Researcher: A phenylalanine on a target loop sits among several nonpolar side chains of the binder. The target is a TfoX N-terminal domain-containing protein from the Terrabacteria group: MPASGGSKDGRFERAASKNAGQRDLLAARLRDLLADELAVREVSMFGGRAFMVNEKMAVHASKDGDLLVRIDVADDAKFSEVPGASPAEISPGRAMGAGWIRASAASVADDEQLRFWLDAALAYNRTLTGKRKEEEP

The starting design is a 64-residue minibinder: NELSEEELEEKFKAFIDMFNDMLGEKVSEKFLRELFKDLVKTNSIDDPEVASKKFEKFKKKYLQ

This is the structural model for those sequences.
């Protein structure tokens, strides 16, 4: 099974690192983490996979495996201090503005870090929609 | 390949959601739908560089 990480020399990963492989792997991890969320919808856009929660984008699994995270502008300075965070760009040199963070692929390789960013995005998403999860305890 | 009407509408919702947050100004849904249709027609929806450049051109025409 080549998909279970059997290639340790990195030839498989390095040769495929700039294609959809990195994006698809991150998207799969996000899909698993979002299994408890209602009204989640995936959309392929801008070379990546957007995860819409209640019709508002929460996160985007980008082409190079970076995670784009939508957070409250008021928290931008705080989240910008997290290792691996940088201003999100829609294209080289075109910033998406305060409230959009890029979390590097290397940083979100850790499941706890990925969940940290996803939780931040979901918290903000709920304020955008005025909605709670329909099945909140 | 060709996207269904439903898939196109889902992409459009994501598109307007993302672009409405950019640059600190809101643009009309009609404006964004015109831009979106152009990107789909030219097979450029997955090219963020092209999308950003076309957005700036449209913005100059419609916001000023």
């Amino acid at each position: 099974m080549p998909a279970s990480g059997g290639s340790k020399d990195g030839r498989f990963e390095r040769a495929a690192s700039k294609n959809a492989g990195q994006r698809d792997l991150l998207a799969a991890r996000l899909r698993d983490l979002l299994a408890d969320e209602l009204a989640v919808r995936e959309v392929s856009m801008f070379g990546g996979r957007a995860f819409m929660v209640n019709e508002k984008m929460a996160v985007h699994a980008s082409k190079d495996g970076d995670l784009l995270v939508r957070i409250d502008v008021a928290d931008d300075a705080k989240f910008s201090e997290v290792p691996g965070a940088s201003p999100a760009e829609i294209s080289p040199g075109r910033a998406m503005g305060a409230g959009w963070i890029r979390a590097s692929a290397a940083s979100v390789a850790d499941d706890e870090q990925l969940r940290f960013w996803l939780d931040a995005a979901l918290a903000y998403n709920r304020t955008l929609t005025g909605k709670r999860k329909e099945e909140e305890p | 390949n060709e996207l269904s009407e439903e898939e196109l509408e889902e992409k459009f919702k994501a598109f307007i959601d993302m672009f409405n947050d950019m640059l600190g100004e809101k643009v009309s849904e009609k404006f964004l739908r015109e831009l979106f249709k152009d990107l789909v027609k030219t097979n450029s929806i997955d090219d963020p560089e092209v999308a950003s450049k076309k957005f700036e051109k449209f913005k100059k025409k419609y916001l000023q």

Modeller: The structures and the effects of mutations are all computed, not measured. That phenylalanine is target Phe46. The binder's first helix lies across target strands bearing Val43, Met52 and Arg70, while its third helix meets Phe46 and Arg94 on the target's loops.

Researcher: Binder Ser52, in the third helix, grazes target Ile90, Ser91 and Arg94. How would Ser52Val change the interaction?

Modeller: It is predicted to strengthen it, and this variant becomes the working design. Valine packs against target Ile90, probably suiting that nonpolar side chain better than a hydroxyl does.

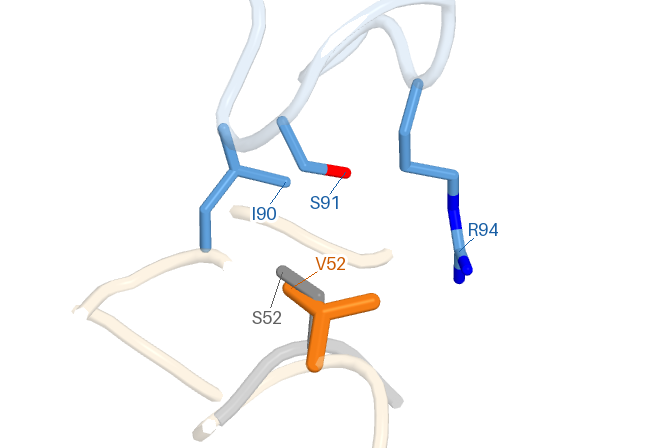
Ser52Val beside target Ile90, Ser91 and Arg94, with the old side chain gray, the new one orange and target residues blue. Here and below, any dashes link polar atoms that lie close in one sampled model; the discussion ignores those that don't recur across predictions.

Researcher: Binder Phe19 and Pro48 rest on target Phe46, and binder Leu23 brushes target Arg94. Does Phe19Leu with Leu23Asp and Pro48Ala outperform the working design?

Modeller: No, it is predicted to underperform badly. No reliable pose emerges, so contacts cannot apportion the blame.

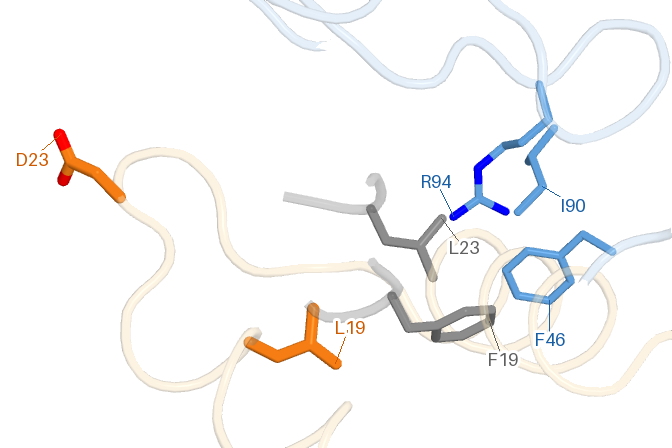
Leu23Asp and Phe19Leu, overlaid on the earlier pose, with target Phe46, Ile90 and Arg94.

Researcher: Binder loop residue Met22 touches target Phe46, Ile90, Met96 and Trp100. Does Met22Leu gain or lose affinity?

Modeller: It loses a great deal of predicted affinity. Leucine keeps only target Ile90 and Met96, suggesting that this pocket needs methionine's longer, flexible chain.

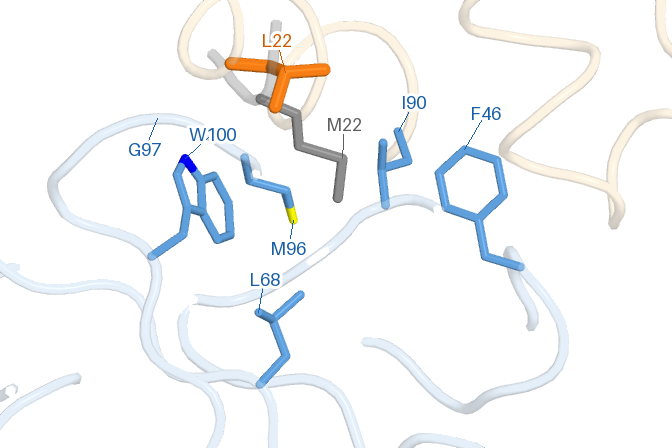
Met22Leu among target Phe46, Ile90, Met96 and Trp100.

Researcher: In the binder's first helix, Ala14 touches target Val43 and Met52. Binder Asp17 forms salt bridges with target Lys56 and Arg70 and a hydrogen bond to the Met57 backbone. Would Ala14Val with Asp17Glu outcompete the working design?

Modeller: No, it is expected to lose heavily, and its placement is uncertain. Enlarging both neighbours together may crowd this helix face.

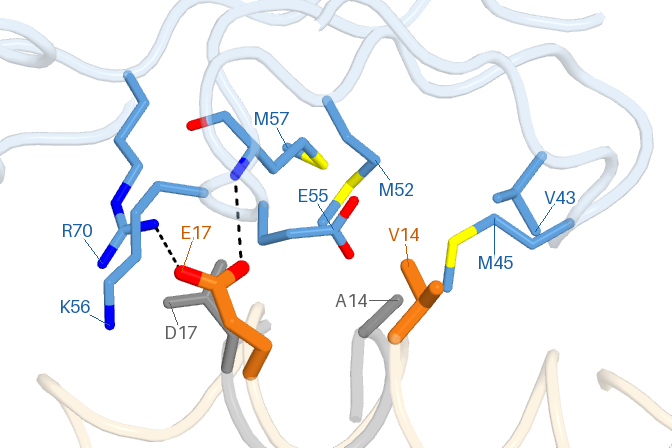
Asp17Glu and Ala14Val near target Val43, Met52, Lys56 and Arg70.

Researcher: Suppose Asp17Arg replaces that aspartate, and Phe19Trp enlarges the first-helix ring on target Phe46. What happens to binding?

Modeller: Predicted binding falls sharply. Tryptophan still meets target Phe46, while arginine pairs with target Glu55 instead of Lys56 and Arg70. Charge reversal is a likely cause, though tryptophan may contribute.

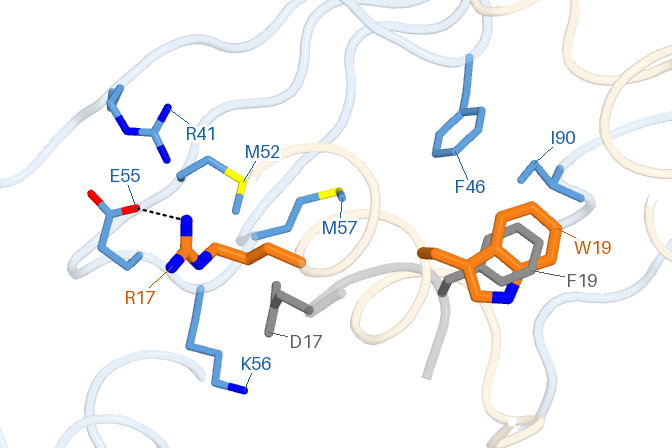
Asp17Arg and Phe19Trp with target Phe46, Glu55 and Lys56.

Researcher: How would Leu23Asp alone, at the binder loop position skimming target Arg94, change the interaction?

Modeller: It would weaken the modelled interaction. Aspartate only grazes target Met96, and binder Met22 leaves target Trp100. A charge without a partner may unsettle the loop in this setting.

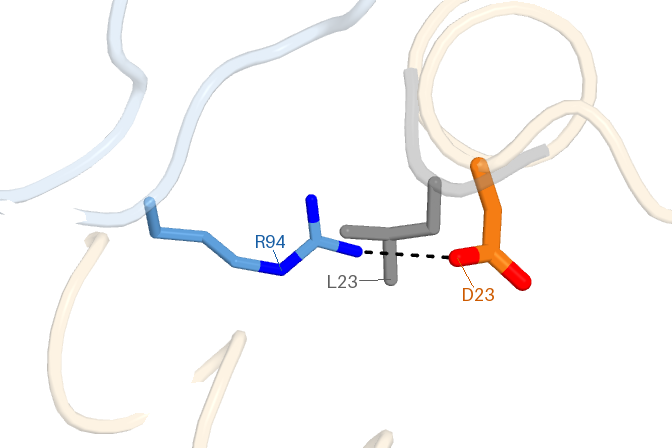
Leu23Asp near target Arg94.

Researcher: Along the first helix, binder Lys11 bonds to the target's Ser44 backbone, binder Phe15 covers target Met45 and Phe46, and binder Asp21 bonds to target Arg70 and Trp100. Does Lys11Arg with Phe15Tyr and Asp21Ala outperform the working design?

Modeller: No, it underperforms in the prediction. Arginine and tyrosine keep most of the old contacts, whereas alanine gives up a salt bridge and a hydrogen bond. That loss may matter, but no variant isolates it.

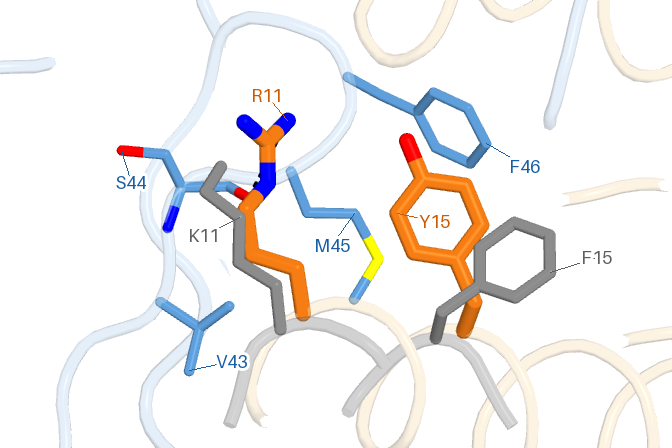
Lys11Arg and Phe15Tyr along target Val43, Ser44, Met45 and Phe46.

Researcher: Does Asp17Lys, replacing the partner of target Lys56 and Arg70, gain or lose affinity?

Modeller: Computed affinity drops steeply, with no dependable pose. Those positive target residues probably repel lysine.

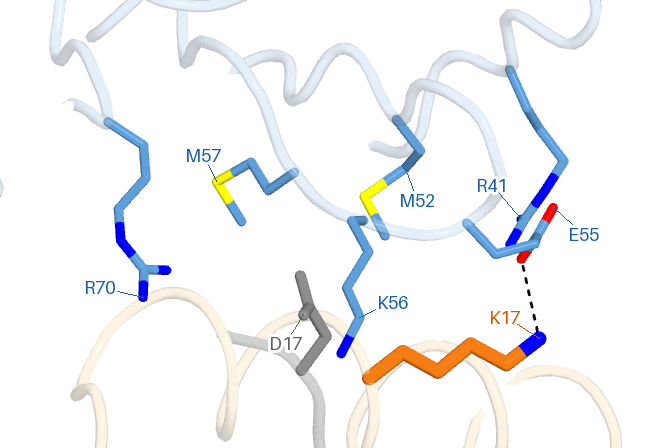
Asp17Lys with target Glu55, Lys56 and Arg70.

Researcher: Asp17Glu keeps the charge facing that same pair. Would it outcompete the working design?

Modeller: No, it is predicted to lose. Glutamate retains target Lys56 but misses Arg70 and the Met57 backbone, so length appears to matter as well as charge.

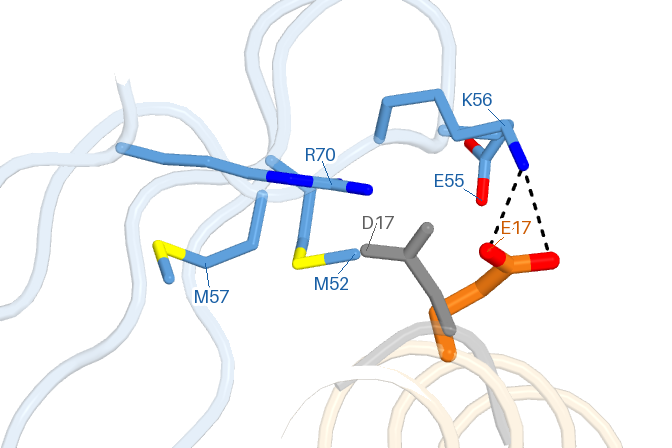
Asp17Glu beside target Lys56, Met57 and Arg70.

Researcher: Binder Lys13 and Ala51 lightly touch target Arg41 and Phe46 respectively, and binder loop residue Asp46 shares a backbone hydrogen bond with target Gly47. What happens with Lys13Gln, Asp46Thr and Ala51Leu?

Modeller: Predicted binding decreases greatly. Without a trustworthy pose, the contacts offer no explanation.

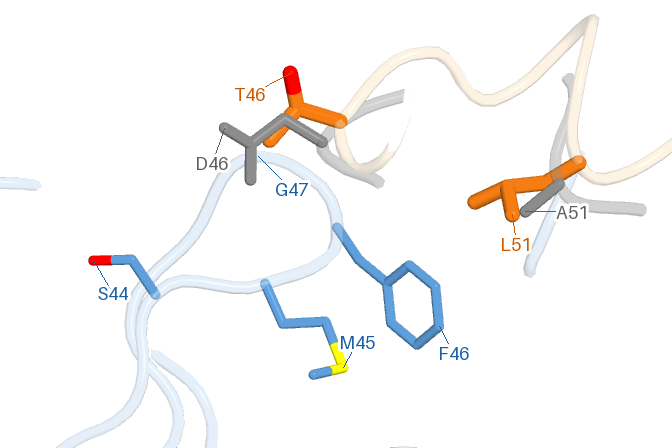
Asp46Thr and Ala51Leu, overlaid on the earlier pose, with target Met45, Phe46 and Gly47.

Researcher: Binder Ala14 still meets target Val43 and Met52, binder Asp21 holds target Arg70 and Trp100, and binder Leu23 skims target Arg94. How would Ala14Val, Asp21Asn and Leu23Asp together change the interaction?

Modeller: They are predicted to strengthen it, and all three enter the working design. Valine adds target Met45, Ala50 and Met57, asparagine bonds to the target's Ala98 backbone, and the new aspartate has no steady partner. Fuller nonpolar packing is a plausible reason, but valine is never tried alone and fares badly alongside Asp17Glu.

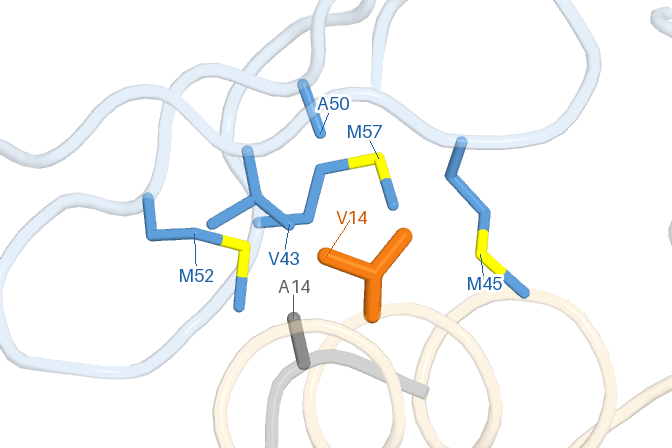
Ala14Val among target Val43, Met45, Ala50, Met52 and Met57.

Researcher: Binder Pro48, in the third helix, rests on target Phe46. Does Pro48Ile outperform this new working design?

Modeller: No, it is computed to underperform. Isoleucine keeps target Phe46 and adds Ile90, so the contacts do not explain the decline.

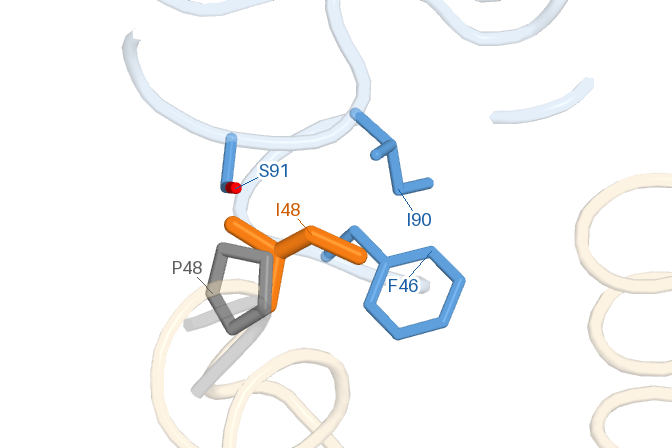
Pro48Ile near target Phe46, Ile90 and Ser91.

Researcher: Further along from that proline, binder Glu56 has no lasting target contact. Does Pro48Ala with Glu56Asp gain or lose affinity?

Modeller: It gains predicted affinity, and both mutations are carried forward. Alanine stays on target Phe46, aspartate forms a salt bridge with target Arg94, and binder Met22 regains target Ile90 and Met96. The charge pair may help, though either mutation could be responsible.

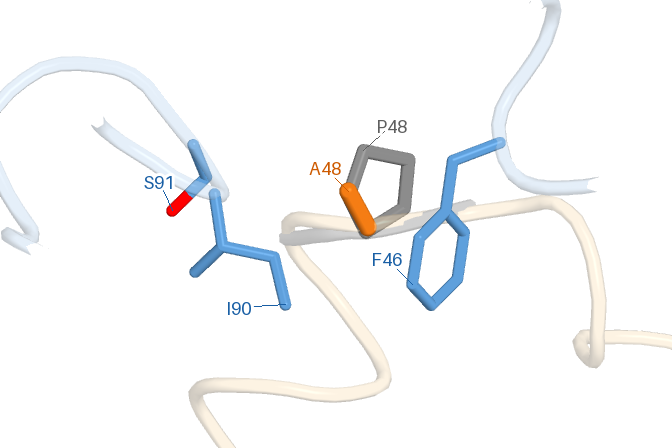
Pro48Ala near target Phe46, Ile90 and Ser91.

Researcher: Binder Asp17 now holds target Arg70 and Met57, binder Asn20 hydrogen-bonds to target Trp100, and binder loop residue Ile45 brushes target Met45 and Phe46. Would Asp17Glu with Asn20Ala and Ile45Pro outcompete the working design?

Modeller: No, it is expected to lose. Glutamate keeps both partners and adds target Lys56, proline remains peripheral, and alanine cannot bond to target Trp100. That missing bond may contribute.

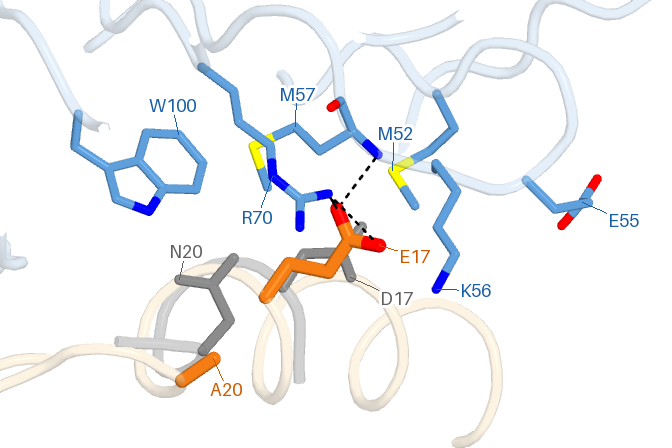
Asp17Glu and Asn20Ala with target Lys56, Met57, Arg70 and Trp100.

Researcher: Binder Ala51, in the third helix, now lies against target Phe46. What happens to binding with Ala51Leu?

Modeller: Modelled binding falls sharply. Leucine still touches that ring, but binder Phe15 loses it and binder Val14 loses target Met57. The extra bulk may dislodge the first helix.

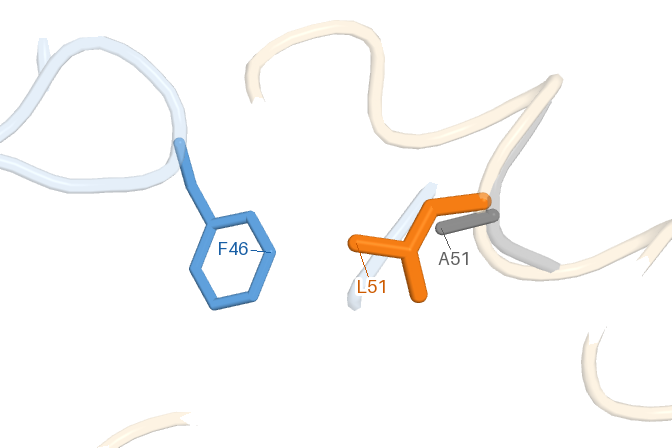
Ala51Leu beside target Phe46.

Researcher: How would Asp17Glu alone, facing target Arg70 and Met57, change the interaction in this background?

Modeller: It is predicted to weaken it. Glutamate keeps those partners and adds target Lys56, but binder Asn20 and Asn21 lose their hydrogen bonds to the target. The longer chain probably nudges its neighbours out of position.

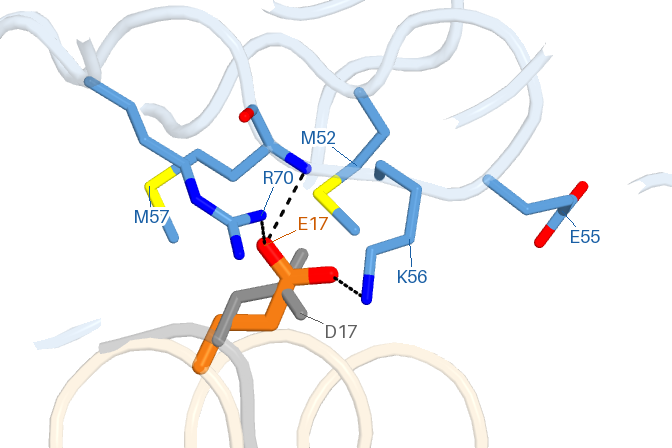
Asp17Glu with target Lys56, Met57 and Arg70.

Researcher: Binder loop residue Asp47 only grazes target Phe46. Does Asp47Tyr outperform the working design?

Modeller: No, its predicted binding is far weaker. Tyrosine finds no stable partner, the pose shifts, and binder Val14 and Phe15 lose some packing. The aspartate may stabilize the start of the third helix, though the contacts do not establish this.

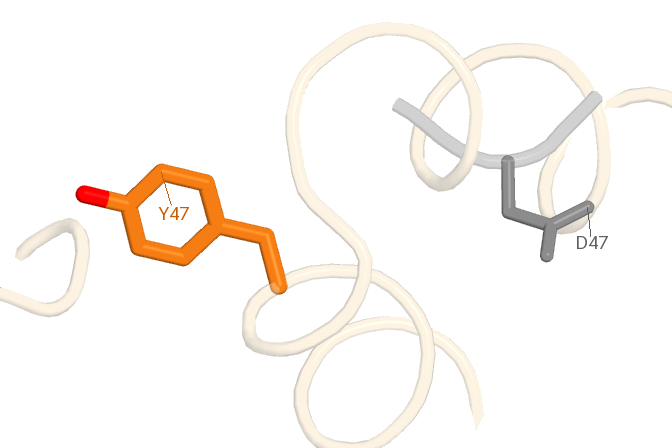
Asp47Tyr, with the old binder overlaid on the new pose and no target residue near enough to draw.

Researcher: Which design comes out best overall?

Modeller: The one carrying Ala14Val, Asp21Asn, Leu23Asp, Pro48Ala, Ser52Val and Glu56Asp. It has a confidently modelled interface and is predicted to bind far better than the start: NELSEEELEEKFKVFIDMFNNMDGEKVSEKFLRELFKDLVKTNSIDDAEVAVKKFDKFKKKYLQ

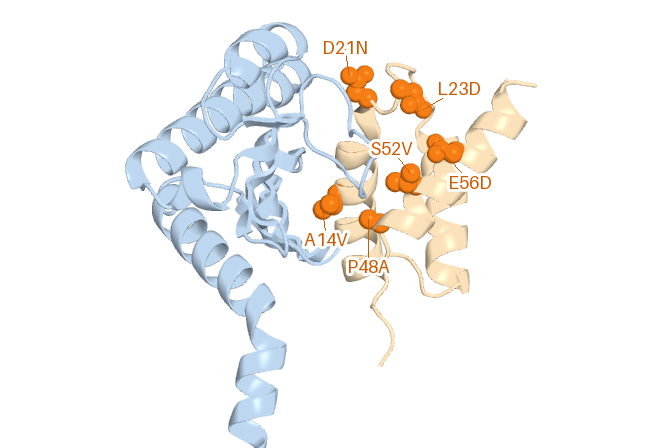
The whole final complex, with the target pale blue, the binder pale orange and side chains that differ from the start as orange spheres.

Researcher: What does this target want from a binder?

Modeller: The predictions favor a closely fitted nonpolar core. Binder Val14 fills the patch around target Val43 and Met57, while binder Phe15, Met18, Phe19, Ala48 and Ala51 surround target Phe46. A flexible methionine at binder position 22 and a valine at 52 cover target Ile90.

Around that core, they favor short polar side chains, above all binder Asp17 against target Arg70 and the Met57 backbone. Binder Asn20 and Asn21 supply hydrogen bonds, and binder Asp23 and Asp56 end up paired with target Arg94, although both acids arrive in combinations and Leu23Asp alone is unfavorable.

They disfavor a positive or longer side chain at binder position 17, leucine at 22 or 51, isoleucine at 48 and tyrosine at 47. A larger side chain is not necessarily a better one, even when it touches more of the target.